# Editing a minibinder against phosphopantetheine adenylyltransferase

The target was phosphopantetheine adenylyltransferase from Actinomycetaceae.

Target sequence: MTCALIAGSFDPITLGHLDLVMRASRFSEDIVVAVGMNSAKNYRFTHDQRLHMVQAVLAHFPKVRVMRMDTTLLECALEVGADVVVKGVRTGADLDWELVQATVNRDFGDIETLLMPTRPELAIVSSSLVRELLTQGMDISRYVPAAIIPLMTDNEASEKRPTLK

Starting binder: NKLSKESFEFLLEQLKKLRDRTKDPDRKKAYAEMIKLLPEMRTDPDAQAAFLHVYNDMFMLNDDDDDQ

This is the structural model for those sequences.
Amino acid sequence: MTCALIAGSFDPITLGHLDLVMRASRFSEDIVVAVGMNSAKNYRFTHDQRLHMVQAVLAHFPKVRVMRMDTTLLECALEVGADVVVKGVRTGADLDWELVQATVNRDFGDIETLLMPTRPELAIVSSSLVRELLTQGMDISRYVPAAIIPLMTDNEASEKRPTLK
Amino acid sequence: NKLSKESFEFLLEQLKKLRDRTKDPDRKKAYAEMIKLLPEMRTDPDAQAAFLHVYNDMFMLNDDDDDQ
């Protein structure tokens, strides 16, 4: 009955995101995973690449709907009939911003916000860590779902300078 | 469109705290813009739309660094 919305840029999707979706499935039978963007931000992967990676990981789960988000979060929530926005949190420092988000979501979107503490073993896992490791040519396999690794190799080639050394 | 006095005061206080605490100039500018827009949006739909746009940009910015 509860429709849960999990929105983000997923640049790329990580094991932290996967864990959040799987944990939301314990209380929701309808989980919308919405892949959005901030147009002023430079992403490692294009919007379509990020959507494709999320689909490769999540589209076969019966409780999960994956969509491209071309609107604001609150417009998306209204469109899909979301009851709650679900977010992971790592630290108490995050909480001040999360409380602003929860208040805005309720007052302007009539939607609740559920905060799920990140598992300790996944606290280091972030999209920004994965992007840094990719830039350095380092192994990312411990931080991302295996299904996306073949989808990332083309961008790795474009990050290297083809210079004679 | 029905921002209670309590929610207004809470948002204003929390946004000022976030603005003053952050060392990231882009986040600081965004919080300042939200603070500026907050008192206008009860009566001005354009101010409300602007506030929610900045909010959405901050939501998408922070999700990559925090990786929820």

All structures and outcomes here were predicted computationally, and none was tested by experiment.

## L3->Y, L11->F, L18->V

The call for L3->Y, L11->F and L18->V was that predicted binding went down against the starting design, the first reference. Y3 kept leucine's contacts, but in the binder's first helix F11 lost target V100 and the shorter V18 lost target W97. Binder F10 also left target L99 and T103, suggesting that the helix sat less snugly.

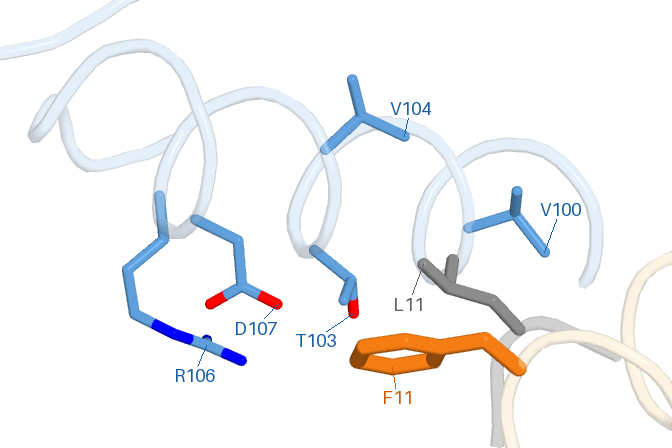
L11->F near target V100, T103 and V104, with the old side chain gray, the new one orange and target residues blue. In every panel, a dashed line is a polar contact in that particular model; the text goes by what most predictions agree on, which may be fewer bonds.

## L11->S, K17->H, D63->N

With L11->S, K17->H and D63->N, predicted affinity worsened. Small, polar S11 only grazed target V100 and T103, while H17 replaced a salt bridge to target D96 with a hydrogen bond. N63 traded its hydrogen bond to target S9 for bonds to A7 and K87. Losing hydrophobic cover and a charge pair may have outweighed those additions.

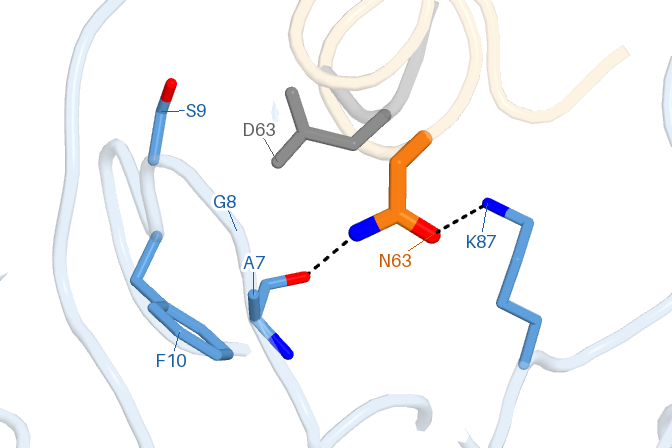
D63->N near target A7, S9 and K87.

## L3->K, L18->V, D67->E

The mutant carrying L3->K, L18->V and D67->E was predicted to be affinity-neutral. K3 lost target F108, and E67, in the binder's tail, gave up hydrogen bonds to target S127, which were apparently dispensable. This time V18 still reached both target D96 and W97.

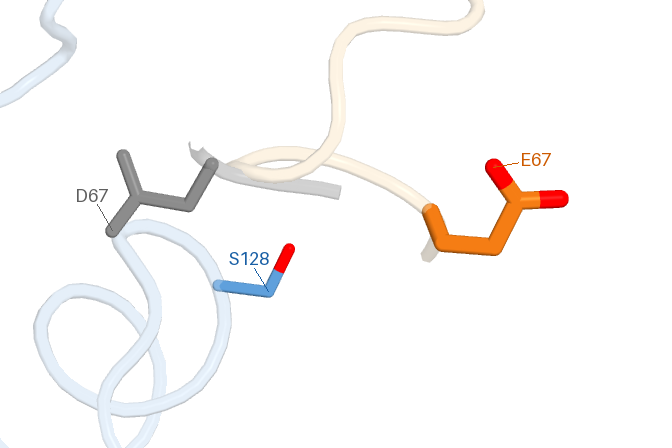
D67->E near target S128, with the old binder laid onto the new pose.

## R21->H, N62->V, D67->S

For R21->H, N62->V and D67->S, computed binding stayed about level. H21 lost arginine's salt bridge to target D96, and S67 no longer bonded to target S127. Hydrophobic V62 remained against target W97 and binder M34 joined it there, possibly compensating.

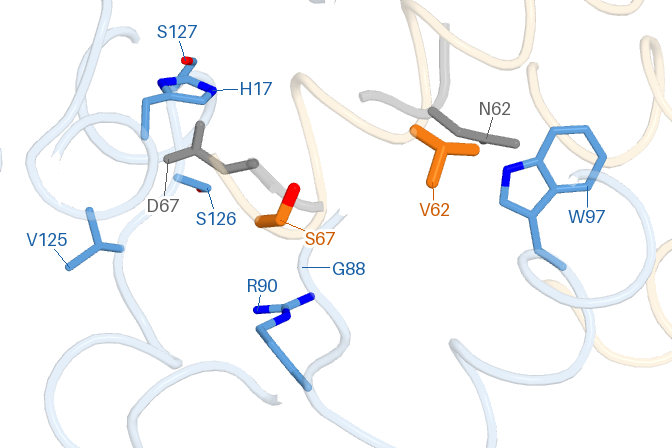
D67->S and N62->V near target W97, S126 and S127.

## L18->I, R21->H, M34->N

After L18->I, R21->H and M34->N, modelled affinity fell. I18 kept leucine's partners, H21 again lacked the bridge to target D96, and polar N34 lost methionine's light touch on target W97. Since R21->H had been tolerated before, the other edits or the combination may have been responsible.

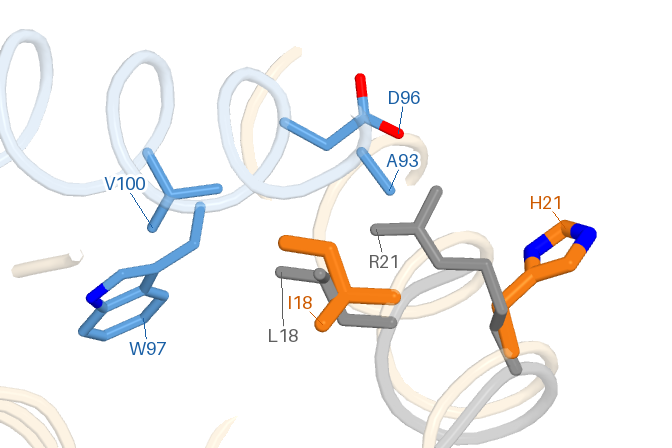
L18->I and R21->H near target D96 and W97.

## L3->M, N56->T, D67->H

The prediction classed L3->M, N56->T and D67->H as affinity-enhancing, and this mutant became the reference. In the binder's third helix, T56 kept the hydrogen bond to target L73's backbone and added packing against that residue, plausibly helped by threonine's methyl group. M3 retained target F108, H67 moved onto target R90, and binder R21 gained a salt bridge to target D94. No edit could be credited alone.

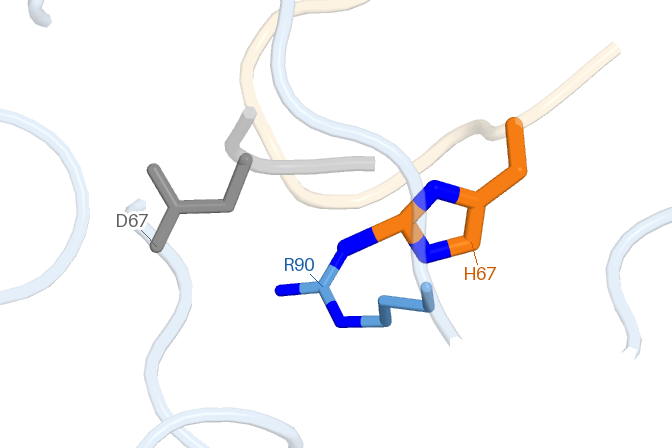
D67->H near target R90, with the old binder laid onto the new pose.

## L11->V, T56->N, H67->N

The call for L11->V, T56->N and H67->N was weaker predicted binding. V11 lost target V100 and V104, and N67 left target R90. Restoring asparagine at 56 kept the hydrogen bond to target L73 but removed the packing, consistent with threonine fitting better.

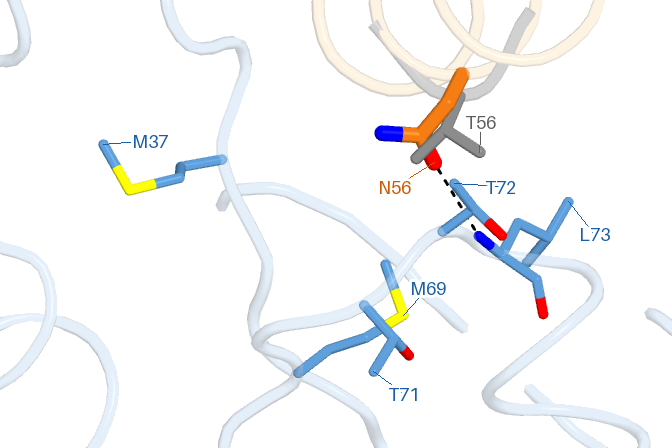
T56->N near target T72 and L73.

## H53->R, F59->V, M60->L

With H53->R, F59->V and M60->L, predicted affinity improved, and all three edits entered the reference. R53 only brushed target T72, and V59 kept just target Q101 from phenylalanine's broad patch. L60 stayed against target G8, G36 and M37 and gained a backbone hydrogen bond to S9, while binder D64 formed one with target S127. More compact side chains may have let the backbone settle better.

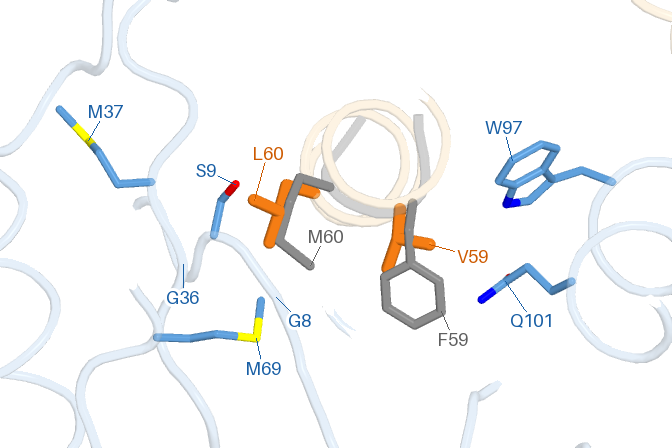
M60->L and F59->V near target G8, S9, G36, M37 and Q101.

## F10->A, L15->F, Q68->S

The mutant with F10->A, L15->F and Q68->S was modelled as affinity-reducing. Without the aromatic ring, A10 could not reach target L99 or T103. F15 added target V104, but binder L11 slipped off target V100, and S68 contributed little. Lost hydrophobic packing seemed the likeliest cause.

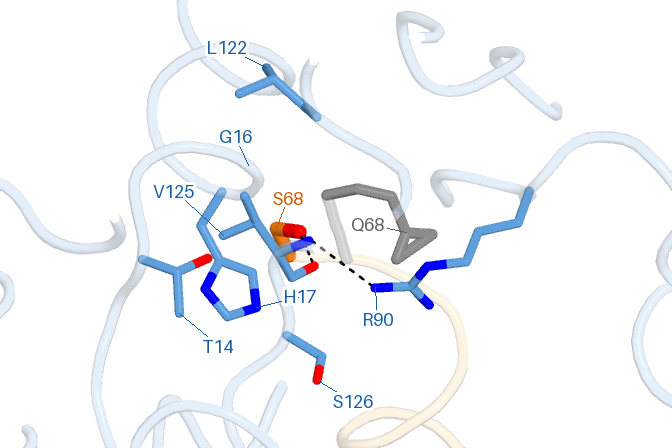
Q68->S near target H17 and R90.

## K17->I, L18->E, D57->V

For K17->I, L18->E and D57->V, computed binding went down. I17 removed the salt bridge to target D96, and E18 placed a negative charge beside that same aspartate, probably turning attraction into repulsion. V57 still rested on target N38.

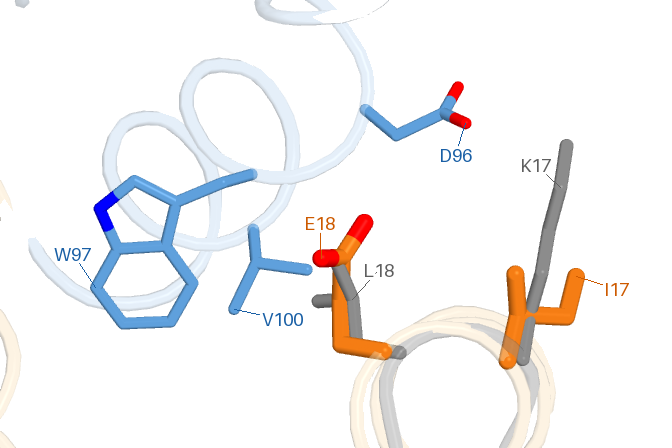
L18->E and K17->I near target D96 and W97.

## K2->Q, M3->I, L61->I

After K2->Q, M3->I and L61->I, predicted affinity was about unchanged. Q2 lost a backbone hydrogen bond to target D107, but I3 preserved hydrophobic contact with target F108. Binder position 61 hardly met the target with either side chain. These positions appeared forgiving.

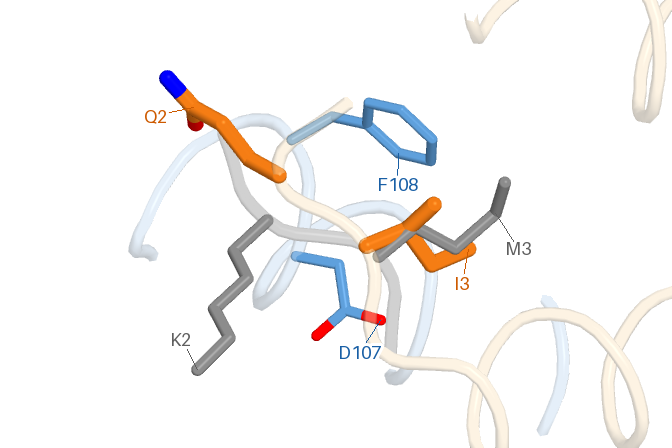
M3->I and K2->Q near target D107 and F108.

## Y55->W, D57->T, L60->I

The prediction classed Y55->W, D57->T and L60->I as strongly affinity-reducing. W55 spread onto target L74 but lost tyrosine's hydrogen bonds to Q101 and N105. I60 lost target G8, M37 and the backbone bond to S9, while T57 kept N38. A bulkier ring and altered branching may have unseated the third helix.

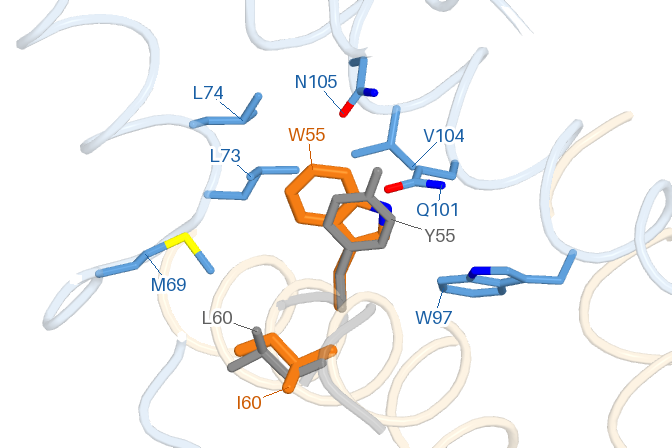
Y55->W and L60->I near target M69, L74, Q101 and N105.

## L11->I, L18->W, D64->Y

The call for L11->I, L18->W and D64->Y was far weaker predicted binding. Y64 found new partners, including target H17 and T118, but surrendered salt bridges to K41 and R131 and backbone bonds to S127 and S128. W18 kept leucine's partners, yet I11 and binder L15 both lost target V100, suggesting that tryptophan crowded the first helix.

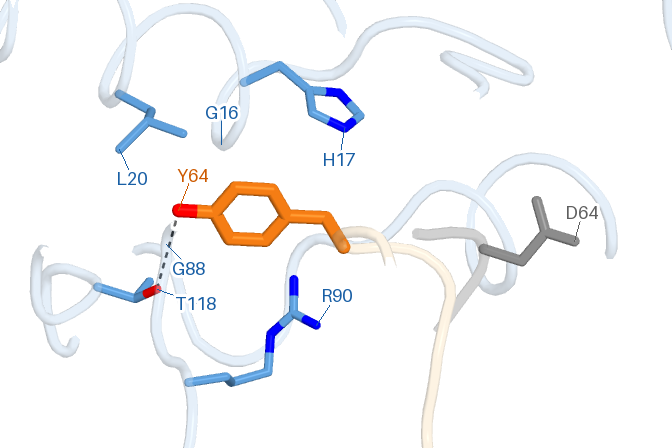
D64->Y near target H17, R90 and T118, with the old binder laid onto the new pose.

## L11->V, R53->Q, H67->N

With L11->V, R53->Q and H67->N, modelled affinity was roughly maintained. V11 lost target V100, N67 lost the hydrogen bond to target R90, and Q53 settled against target T72. The earlier mutant sharing L11->V and H67->N had fared worse, which pointed toward its T56->N edit, although the references differed.

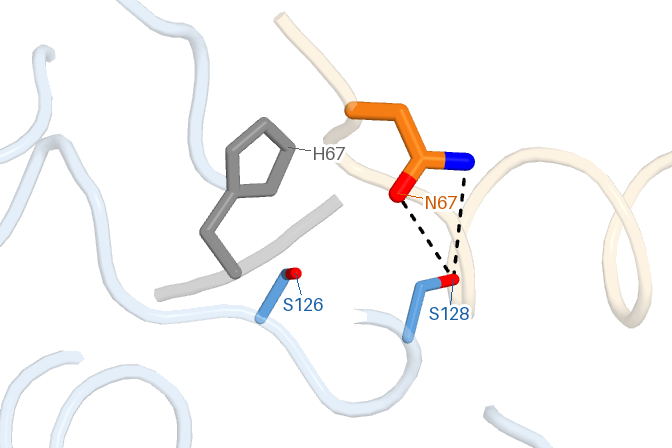
H67->N near target S126 and S128, with the old binder laid onto the new pose.

## Y55->W, T56->F, D64->N

The mutant carrying Y55->W, T56->F and D64->N was predicted to be sharply affinity-reducing. W55 lost target W97 and tyrosine's hydrogen bonds, and F56 lost the bond to target L73. Uncharged N64 could not bridge to target K41 or R131. The larger rings touched new residues but apparently could not replace the polar interactions.

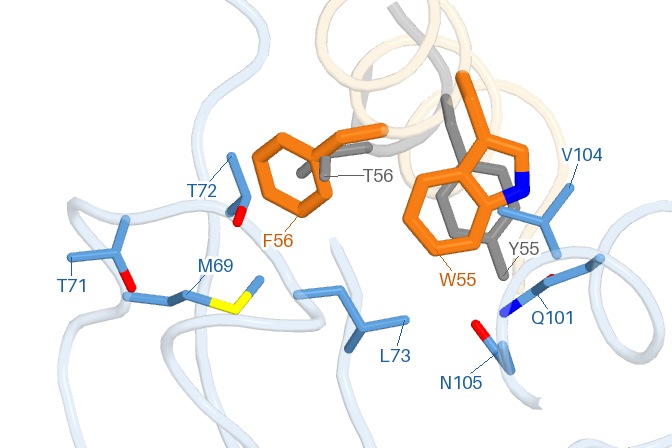
Y55->W and T56->F near target T72, L73, Q101 and N105.

## K17->R, D57->S, Q68->N

For K17->R, D57->S and Q68->N, computed binding was essentially flat. R17 kept a positive charge and the salt bridge to target D96, suggesting that either basic residue would serve. S57 made a backbone hydrogen bond to target N38, and N68 reached target H17 without evident benefit.

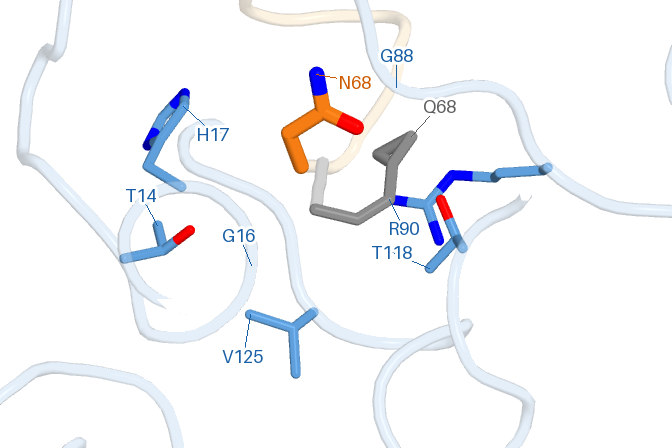
Q68->N near target H17 and R90.

## F51->M, Y55->F, L60->G

After F51->M, Y55->F and L60->G, predicted affinity dropped steeply. M51 left target V104, and F55 lost target L73 along with the hydrogen bonds to Q101 and N105. Having no side chain, G60 abandoned target G8, G36 and M37. The third helix had probably shed too much packing at once.

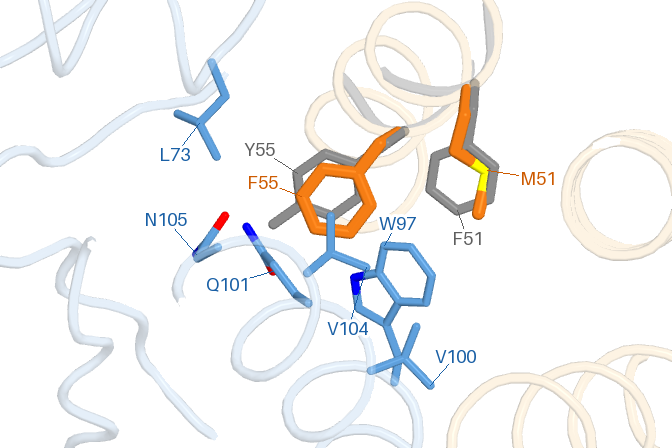
Y55->F and F51->M near target L73, Q101, V104 and N105.

## Y55->S, D57->Y, H67->N

The prediction classed Y55->S, D57->Y and H67->N as affinity-neutral. S55 gave up tyrosine's hydrogen bonds and most of its packing, Y57 added target A40, and N67 moved from target R90 to V125. The contacts did not explain this tolerance, but it cautioned against blaming earlier losses on Y55's missing hydrogen bonds alone.

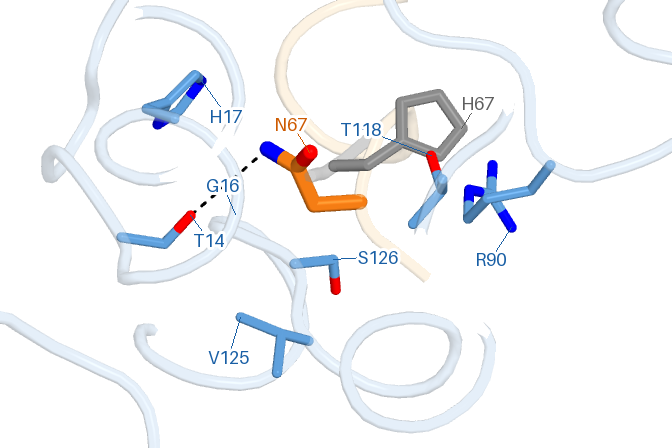
H67->N near target R90 and V125.

## L18->W, M41->Y, H67->T

The call for L18->W, M41->Y and H67->T was a large fall in predicted binding. Y41 kept target F108, while T67 left target R90. W18 added target D94, but as with the previous tryptophan here, binder L15 lost target V100 and binder Q14 and K17 lost contacts with target D96. Crowding again seemed plausible.

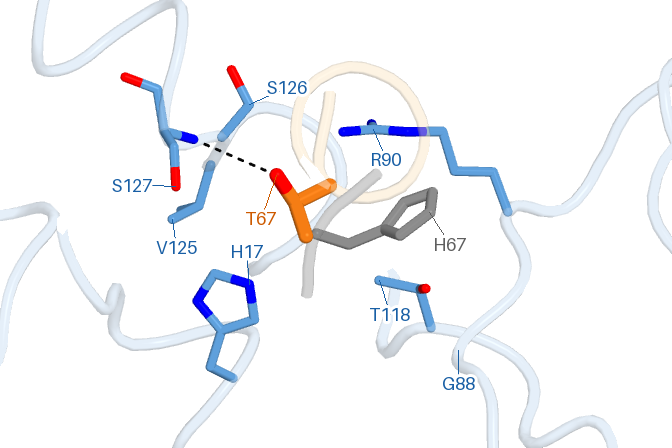
H67->T near target H17 and R90.

## The final design and what the target wants

The best design carried L3->M, H53->R, N56->T, F59->V, M60->L and D67->H. Its predicted binding was far better than the start's, with a confidently modelled interface.

Final binder: NKMSKESFEFLLEQLKKLRDRTKDPDRKKAYAEMIKLLPEMRTDPDAQAAFLRVYTDMVLLNDDDDHQ

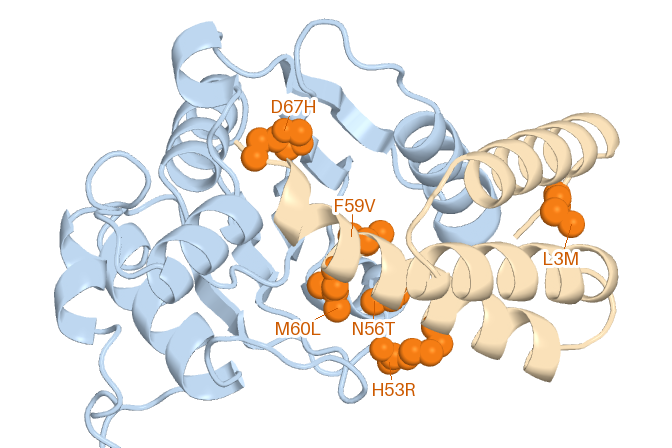
The final complex, with the target pale blue, the binder pale orange and side chains that differ from the start as orange spheres.

Because edits always came in groups, each preference remained an inference. Along the first helix, the predictions favored hydrophobic F10, L11 and L18 against target L99, T103, V100 and W97, with lysine or arginine at binder position 17 facing target D96.

In the third helix, they favored F51 against target V104, T56 against target L73, compact V59 beside target Q101, L60 against target G8, G36 and M37, and acidic D64 between target K41 and R131. Binder Y55 made broad contacts, though one serine mutant managed without it. Binder positions 3, 57 and 67 accepted varied chemistry.

The predictions argued against tryptophan at binder positions 18 or 55, negative charge beside target D96, removing the ring at 10, and replacing L60 or D64. They favored side chains of matching size and charge over those that simply touched more of the target.